# Fitting a nanobody to a bAvd-like protein

The target is a bAvd-like domain-containing protein from Planctomycetaceae: MKPDEDLPIIRAWYELTVWLIPKIGKFPRDIRFTLGERIETRVLTVLELLIRARYAKDRIALLEEANTEIDVIFYLLRIARDLKALPTKGYGFASEKLVNVGTQLGGWRKSLETKGKS

The starting nanobody is: EVQLVESGGGLVQAGGSLRLSCAASGSGSRSILMRWYRQAPGKQRELVASILDDGVTRYVDSVKGRFTISRDNAENTLYLQMNSLKPEDTAVYYCWDYRRGKFNRPYWGQGTQVTVSS

Modelled complex:
């Protein structure tokens, strides 16, 4: 994939990833290598799924998996806030970004089903 | 499908108060983030306030201290208490509700007119 041809959803997720990983790096040590590592893994998995969906034959399955991962990430970030590893302001910022990506994902999924009906 | 119906708009003198309500109907999805937007004549629609499903709120600077957003998750109802209204608050106010389910998407209400006379 060429850098200048990224889909808006991939750019949005990339930007969230670049913002979030350093925040996780500052988590308390015993949370960093448990909850933090789990958040990082799932965040990178979503990026992979979105990139693969650009070129895959069965895009709907990849987008559904990405949607499920985003739900998990949303809950893990809430836990991080409740454990005081992520400040409430940071949680709010991340939540807004998750909603933005979720909206784009829903639109992408809907466009594929509309074309499939015709 | 989700339908959003706003109510509570009207004509009020400067310094007055109004309470807007937005009732959501429909099922099969989970409300994550709700917002009030407004659009004055000749201007772009702008965010006024937002509230997450766990109660975390955010306001634009121009309404802080005057407007209060709240939600009733059991009734899927969003509220906006508007105090100390100014002519600059005159706009059509729109309810916005981001839903997660099979298709993640926001829903919009039809809008309710708020007119603040000097």
């Amino acid at each position: 994939m060429k850098p200048d041809e990224d889909l808006p959803i991939i750019r949005a997720w990339y930007e969230l990833t670049v913002w979030l990983i350093p925040k996780i790096g500052k988590f308390p040590r015993d949370i960093r290598f448990t909850l933090g590592e789990r958040i990082e893994t799932r965040v990178l998995t979503v990026l992979e799924l979105l990139i693969r969906a650009r070129y895959a034959k069965d895009r709907i399955a990849l987008l559904e998996e990405a949607n499920t991962e985003i739900d998990v990430i949303f809950y893990l970030l809430r836990i991080a806030r409740d454990l005081k590893a992520l400040p409430t302001k940071g949680y709010g910022f991340a939540s807004e970004k998750l909603v933005n990506v979720g909206t784009q994902l829903g639109g992408w999924r809907k466009s594929l089903e509309t074309k499939g009906k015709s | 499908e989700v339908q959003l119906v706003e109510s509570g708009g009207g004509l009020v003198q400067a310094g007055g108060s109004l309470r807007l309500s937005c009732a959501a109907s429909g099922s099969g999805s989970r409300s994550i983030l709700m917002r009030w937007y407004r659009q004055a004549p000749g201007k772009q629609r702008e965010l006024v306030a937002s509230i997450l499903d766990d109660g975390v709120t955010r306001y634009v600077d121009s309404v802080k201290g005057r407007f209060t957003i709240s939600r009733d998750n059991a009734e899927n109802t969003l509220y906006l208490q508007m105090n100390s209204l100014k002519p600059e608050d005159t706009a059509v106010y729109y309810c916005w509700d981001y839903r997660r389910g099979k298709f993640n998407r926001p829903y919009w209400g039809q809008g309710t007119q708020v007119t603040v006379s000097s």

The site is a helical surface where exposed hydrophobic residues (F74, Y91, V99) lie among charged ones (D71, R78, R81, E96). All three of the nanobody's binding loops, CDR1 to CDR3, reach it.

Every structure and outcome here is computed, not measured. Each round mutates the incumbent, the best nanobody so far, and is judged against it. Numbering is sequential along each chain.

## Round 1

Problem: What do L33K, R35Y, D54M and F103W do together?

Solution: They are computed to be strongly unfavorable, with no reliable binding pose. Originally, L33 and F103 rest on target V99 and R109, while R35 and D54 form salt bridges with target E96 and R81. No single mutation can be blamed.

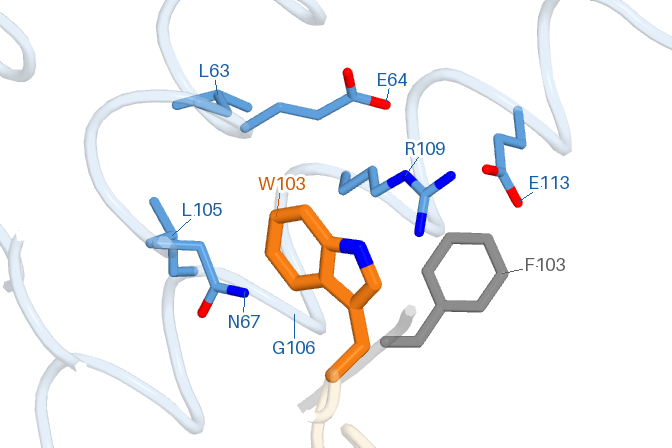
F103W near target L63, L105 and R109, with the old side chain gray, the new orange and target residues blue. The close-ups each come from a single predicted structure, whose polar contacts are dashed; the text goes by what most predictions agree on, which may be fewer bonds.

## Round 2

Problem: How do L33K in CDR1 and Y98R in CDR3 fare?

Solution: The pair is computed to be highly unfavorable, and placement becomes uncertain. Both original residues cover target V99, a greasy spot that probably suits charges poorly.

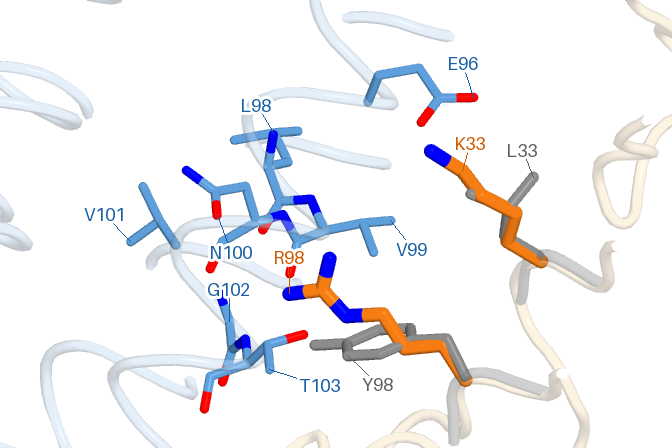
L33K and Y98R, overlaid on the earlier pose, near target V99 and G102.

## Round 3

Problem: What if R35L and R100Y remove two arginines?

Solution: The change is computed to be roughly neutral, so the incumbent stays. Salt bridges to target E96 and D71 disappear, but in a shifted pose L35 meets target V99 and Y100 meets target Y75. The new packing may offset the loss.

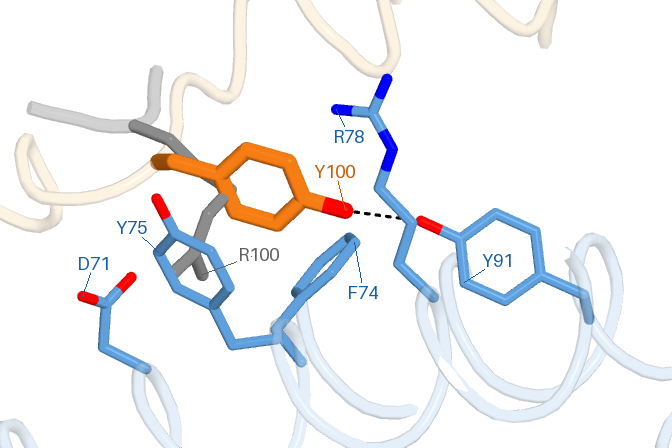
R100Y near target D71 and Y75, with the old binder overlaid on the new pose.

## Round 4

Problem: What does D54S do in CDR2?

Solution: It is computed to be favorable and is carried forward. Aspartate pairs with target R81, whereas serine nestles against target R78 and Y91, hydrogen-bonding to the latter. Binder V56 also reaches Y91, though binder D53 loses its bridge to R78. A close fit seems to matter more here than charge pairing.

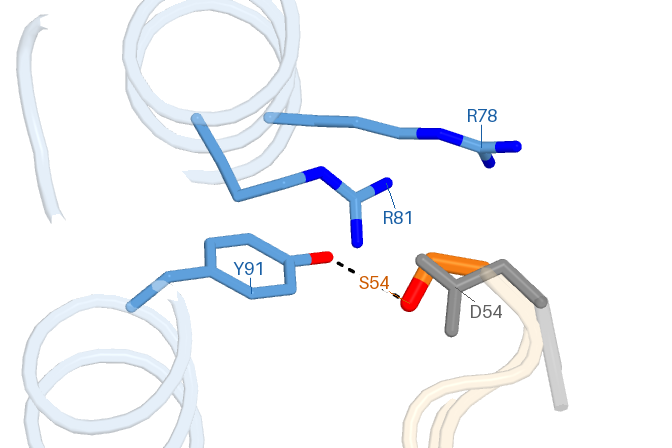
D54S with target R78, R81 and Y91.

## Round 5

Problem: How does the nanobody respond to S50L and N104R?

Solution: This combination is computed to be very unfavorable, yielding no trustworthy complex. S50 only grazes target E96, while N104 hydrogen-bonds to target N67 beside G102. Either larger replacement could crowd the interface.

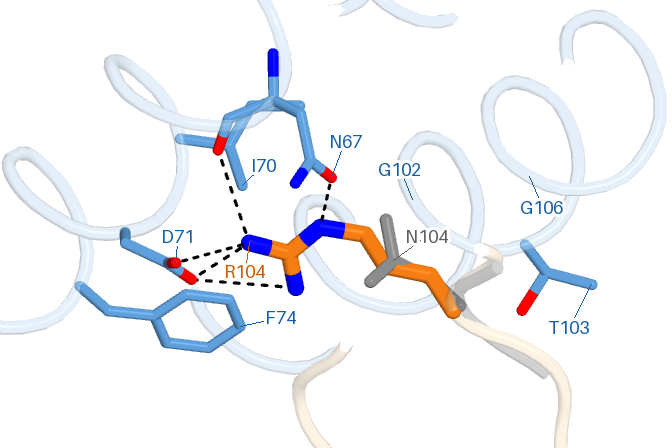
N104R near target N67, D71 and G102.

## Round 6

Problem: What happens to CDR3 with R100M and F103I?

Solution: The result is computed to be strongly unfavorable, with no dependable pose. Methionine cannot reproduce R100's polar bonds to target N67 and D71, and isoleucine lacks the ring F103 lays against target R109. Either loss could matter.

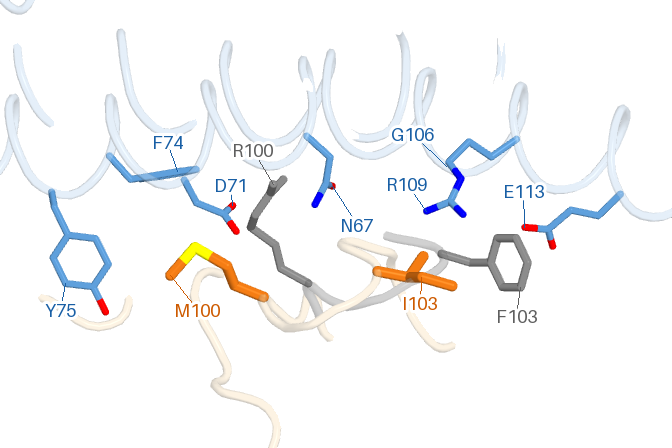
R100M and F103I near target N67, D71 and R109.

## Round 7

Problem: What is the effect of P106A alone?

Solution: It is computed to be markedly unfavorable, and the pose becomes unreliable. P106 touches just target T103, which hardly explains so large an effect. Proline's rigidity may support CDR3 in this particular design.

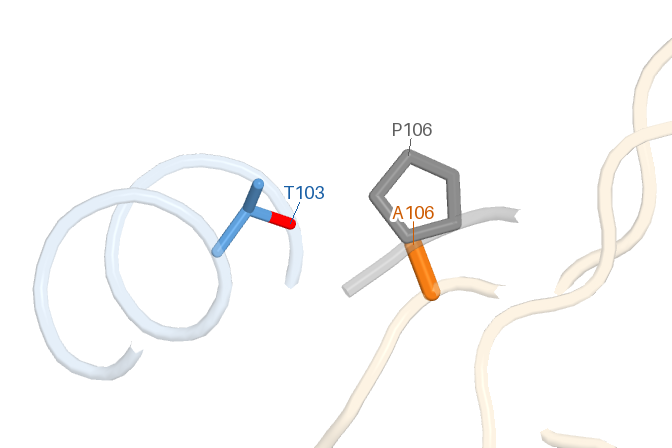
P106A beside target T103.

## Round 8

Problem: What do L33M and R58N bring?

Solution: Together they are computed to be favorable, giving a new incumbent. Flexible M33 keeps leucine's contact with target V99 and adds E96, while binder W96 also settles on V99. Binder R100 gives up its hydrogen bonds to target N67, which binder G101's backbone now engages. Position 58 has no lasting contact either way, but its contribution cannot be excluded.

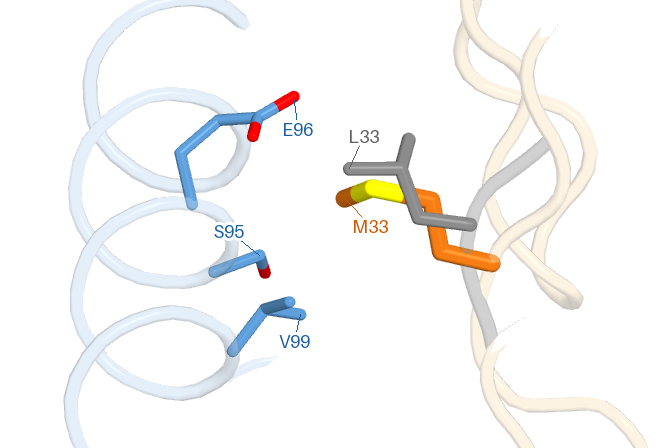
L33M with target S95, E96 and V99.

## Round 9

Problem: How does R100I compare with the incumbent?

Solution: It is computed to be far less favorable. Isoleucine still touches target D71 but loses the salt bridge and target Y75, and binder S54 comes away from target R78 and Y91. Reach may count here, since both arginine and round 3's tyrosine extend to Y75.

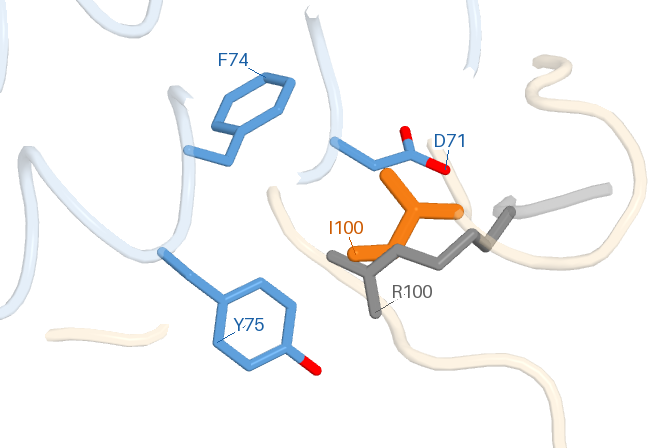
R100I with target D71, F74 and Y75.

## Round 10

Problem: What follows from M33N with Y98S?

Solution: The pairing is computed to be highly unfavorable and cannot be placed convincingly. M33 lies on target E96 and V99, and Y98 on target V99 and G102. Shrinking both to polar residues probably uncovers too much of this patch.

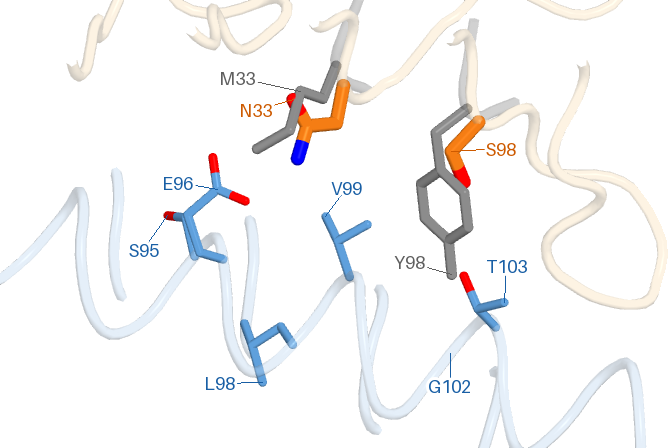
M33N and Y98S near target E96, V99 and G102.

## Round 11

Problem: What does L52Y do in CDR2?

Solution: Tyrosine is computed to be very unfavorable, leaving no clear pose. Leucine fits against target Y91 and S95, where a longer, rigid ring may lack room.

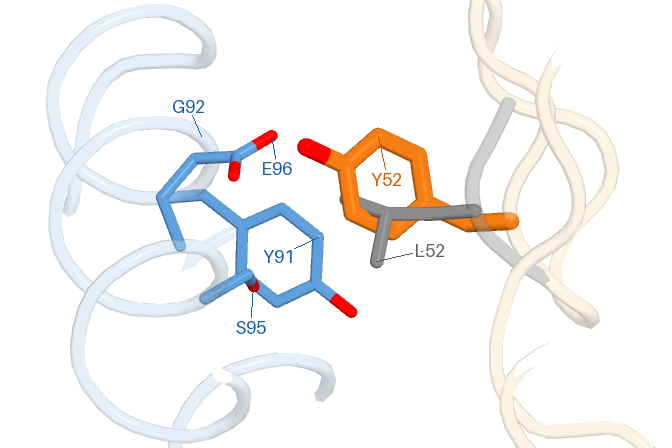
L52Y near target Y91 and S95.

## Round 12

Problem: How do I32S, L52V, F103L and N104S fare together?

Solution: These smaller residues are computed to be strongly unfavorable. S32 still meets target F74, but V52 loses target Y91, L103 loses target L63, E64 and L105, and S104 keeps a hydrogen bond to target N67 but not D71. The interface seems to thin in several places at once.

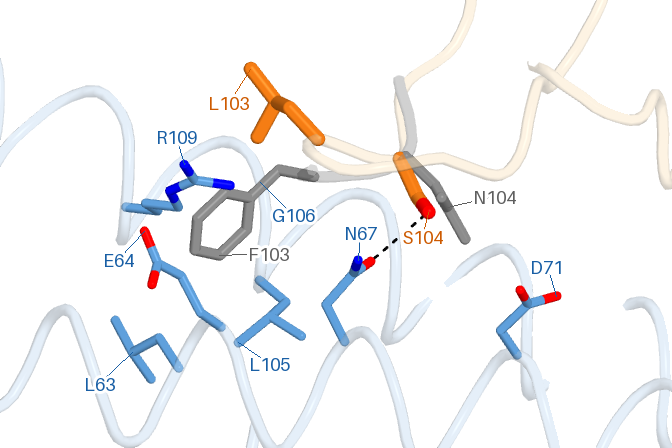
F103L and N104S with target L63, N67, D71 and L105.

## Round 13

Problem: And what about L52A by itself?

Solution: Alanine is computed to be markedly unfavorable. It loses target Y91 and only brushes S95, while binder S54 and V56 also lose contacts with Y91. Alongside the tyrosine and valine variants, this suggests a space sized for leucine.

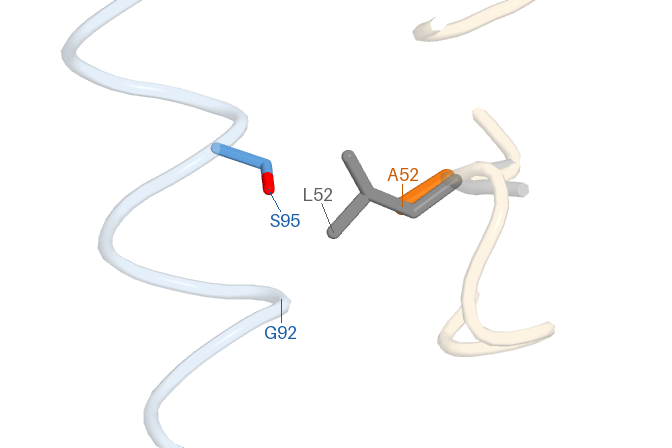
L52A near target G92 and S95, with the old binder overlaid on the new pose.

## Round 14

Problem: What comes of R30H, M33N, K102S and P106A?

Solution: The set is computed to be favorable, and all four join the incumbent. N33 retains target V99 but releases E96, while binder R35 gains a hydrogen bond to target N100. S102 gives up lysine's contact with target E64 and only skims N67. Neither H30 nor A106 holds a contact.

These changes do not clearly explain the gain. P106A's effect evidently depends on context, and N33's success here points toward Y98S as the likelier problem in round 10.

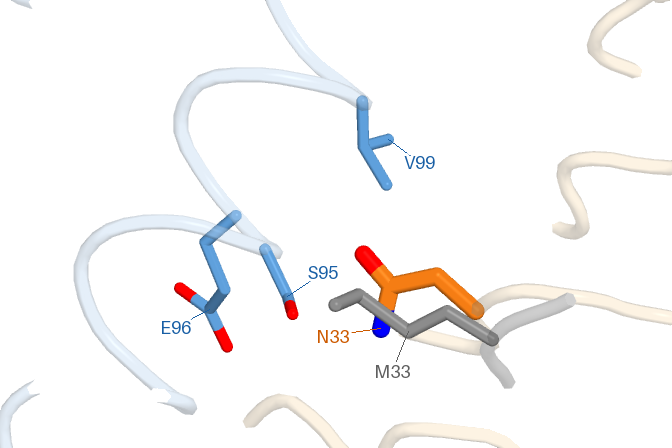
M33N with target S95, E96 and V99.

## Round 15

Problem: What do V56I and N104Y do?

Solution: They are computed to be very unfavorable, with no credible pose. V56 sits against target T88 and Y91, and N104 hydrogen-bonds to target N67 and D71. Tyrosine probably cannot mimic that compact amide, though isoleucine's extra bulk may contribute.

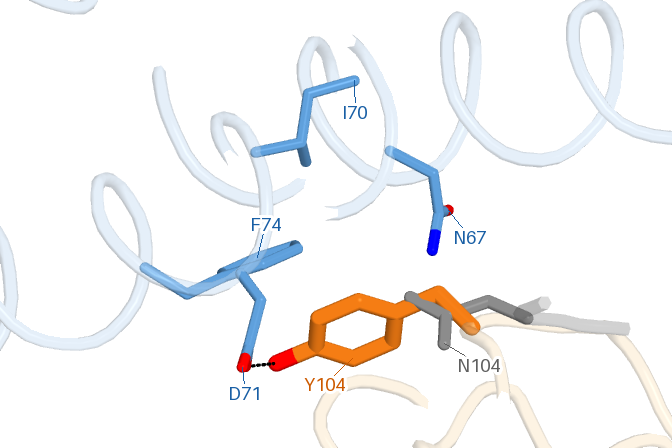
N104Y near target N67 and D71.

## Round 16

Problem: How are S54N and F103Y received?

Solution: Though chemically modest, the pair is computed to be highly unfavorable, and its position is unresolved. Asparagine may disturb serine's fit at target Y91, or tyrosine's hydroxyl may not suit F103's seat among target L63, L105 and G106.

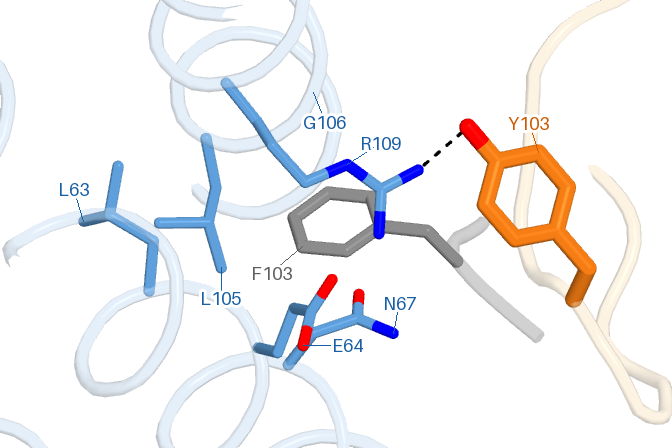
F103Y near target L63, L105 and G106.

## Round 17

Problem: What changes with N33S and R35K?

Solution: This variant is computed to be unfavorable. S33 still touches target V99. K35 trades arginine's hydrogen bond to target N100 for a salt bridge with E96, and binder S50 loses its hydrogen bond to E96. The bridge apparently does not repay those losses.

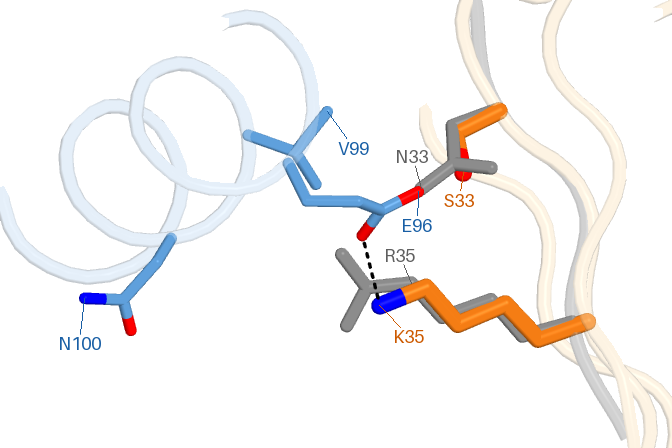
N33S and R35K with target E96, V99 and N100.

## Round 18

Problem: What is the combined effect of S50R, S54V, Y98G and R100E?

Solution: It is computed to be strongly unfavorable, without a reliable complex. The serine hydroxyls that bond to target E96 and Y91 are gone, as is the ring over target V99. Position 100 also brings a negative charge toward target D71. Any of these could be responsible.

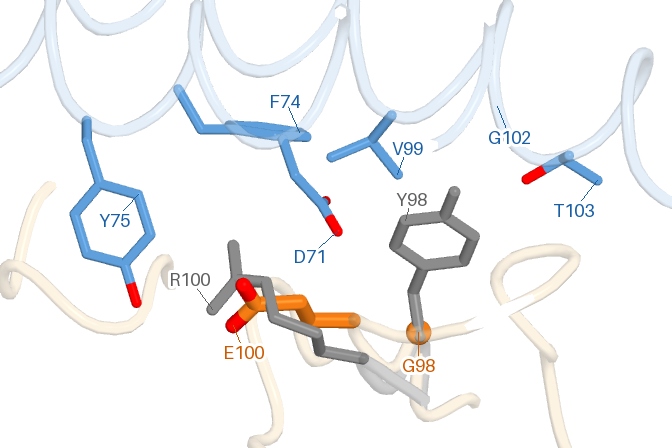
Y98G and R100E, overlaid on the earlier pose, near target D71, Y75 and V99.

## What this target wants

The best design, from round 14, is computed to be far more favorable than the start and has a confidently predicted interface. It carries R30H, L33N, D54S, R58N, K102S and P106A.

Its sequence is: EVQLVESGGGLVQAGGSLRLSCAASGSGSHSINMRWYRQAPGKQRELVASILDSGVTNYVDSVKGRFTISRDNAENTLYLQMNSLKPEDTAVYYCWDYRRGSFNRAYWGQGTQVTVSS

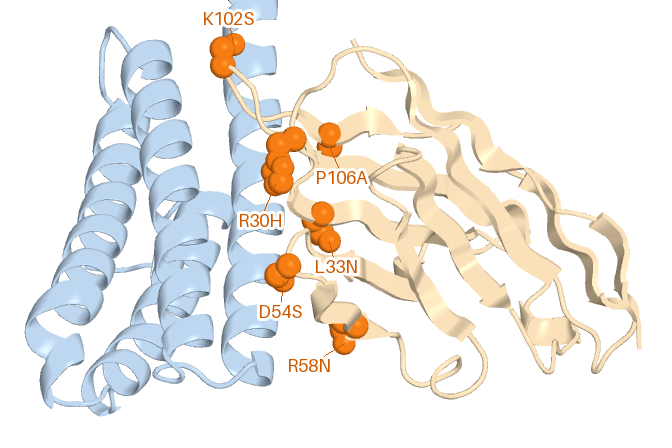
The final complex, with the target pale blue, the binder pale orange and mutated side chains as orange spheres.

The predictions favor surrounding target Y91 with a leucine at binder position 52, a small hydrogen-bonding serine at 54 and valine at 56. Position 100 does best with a long side chain, with arginine reaching both target D71 and Y75.

Other preferences are less certain because they were never tested singly. Aromatic W96 and Y98 cover target V99 alongside N33, I32 meets target F74, and F103 lies between target L63 and R109. Polar R35, S50 and N104 supply hydrogen bonds to target N100, E96 and the N67/D71 pair, respectively.

The predictions argue against resizing L52, shortening R100 to isoleucine, placing charges over target V99 or adding bulk at binder positions 50 and 104. Across this surface, they tend to favor close packing and well-placed hydrogen bonds over additional salt bridges.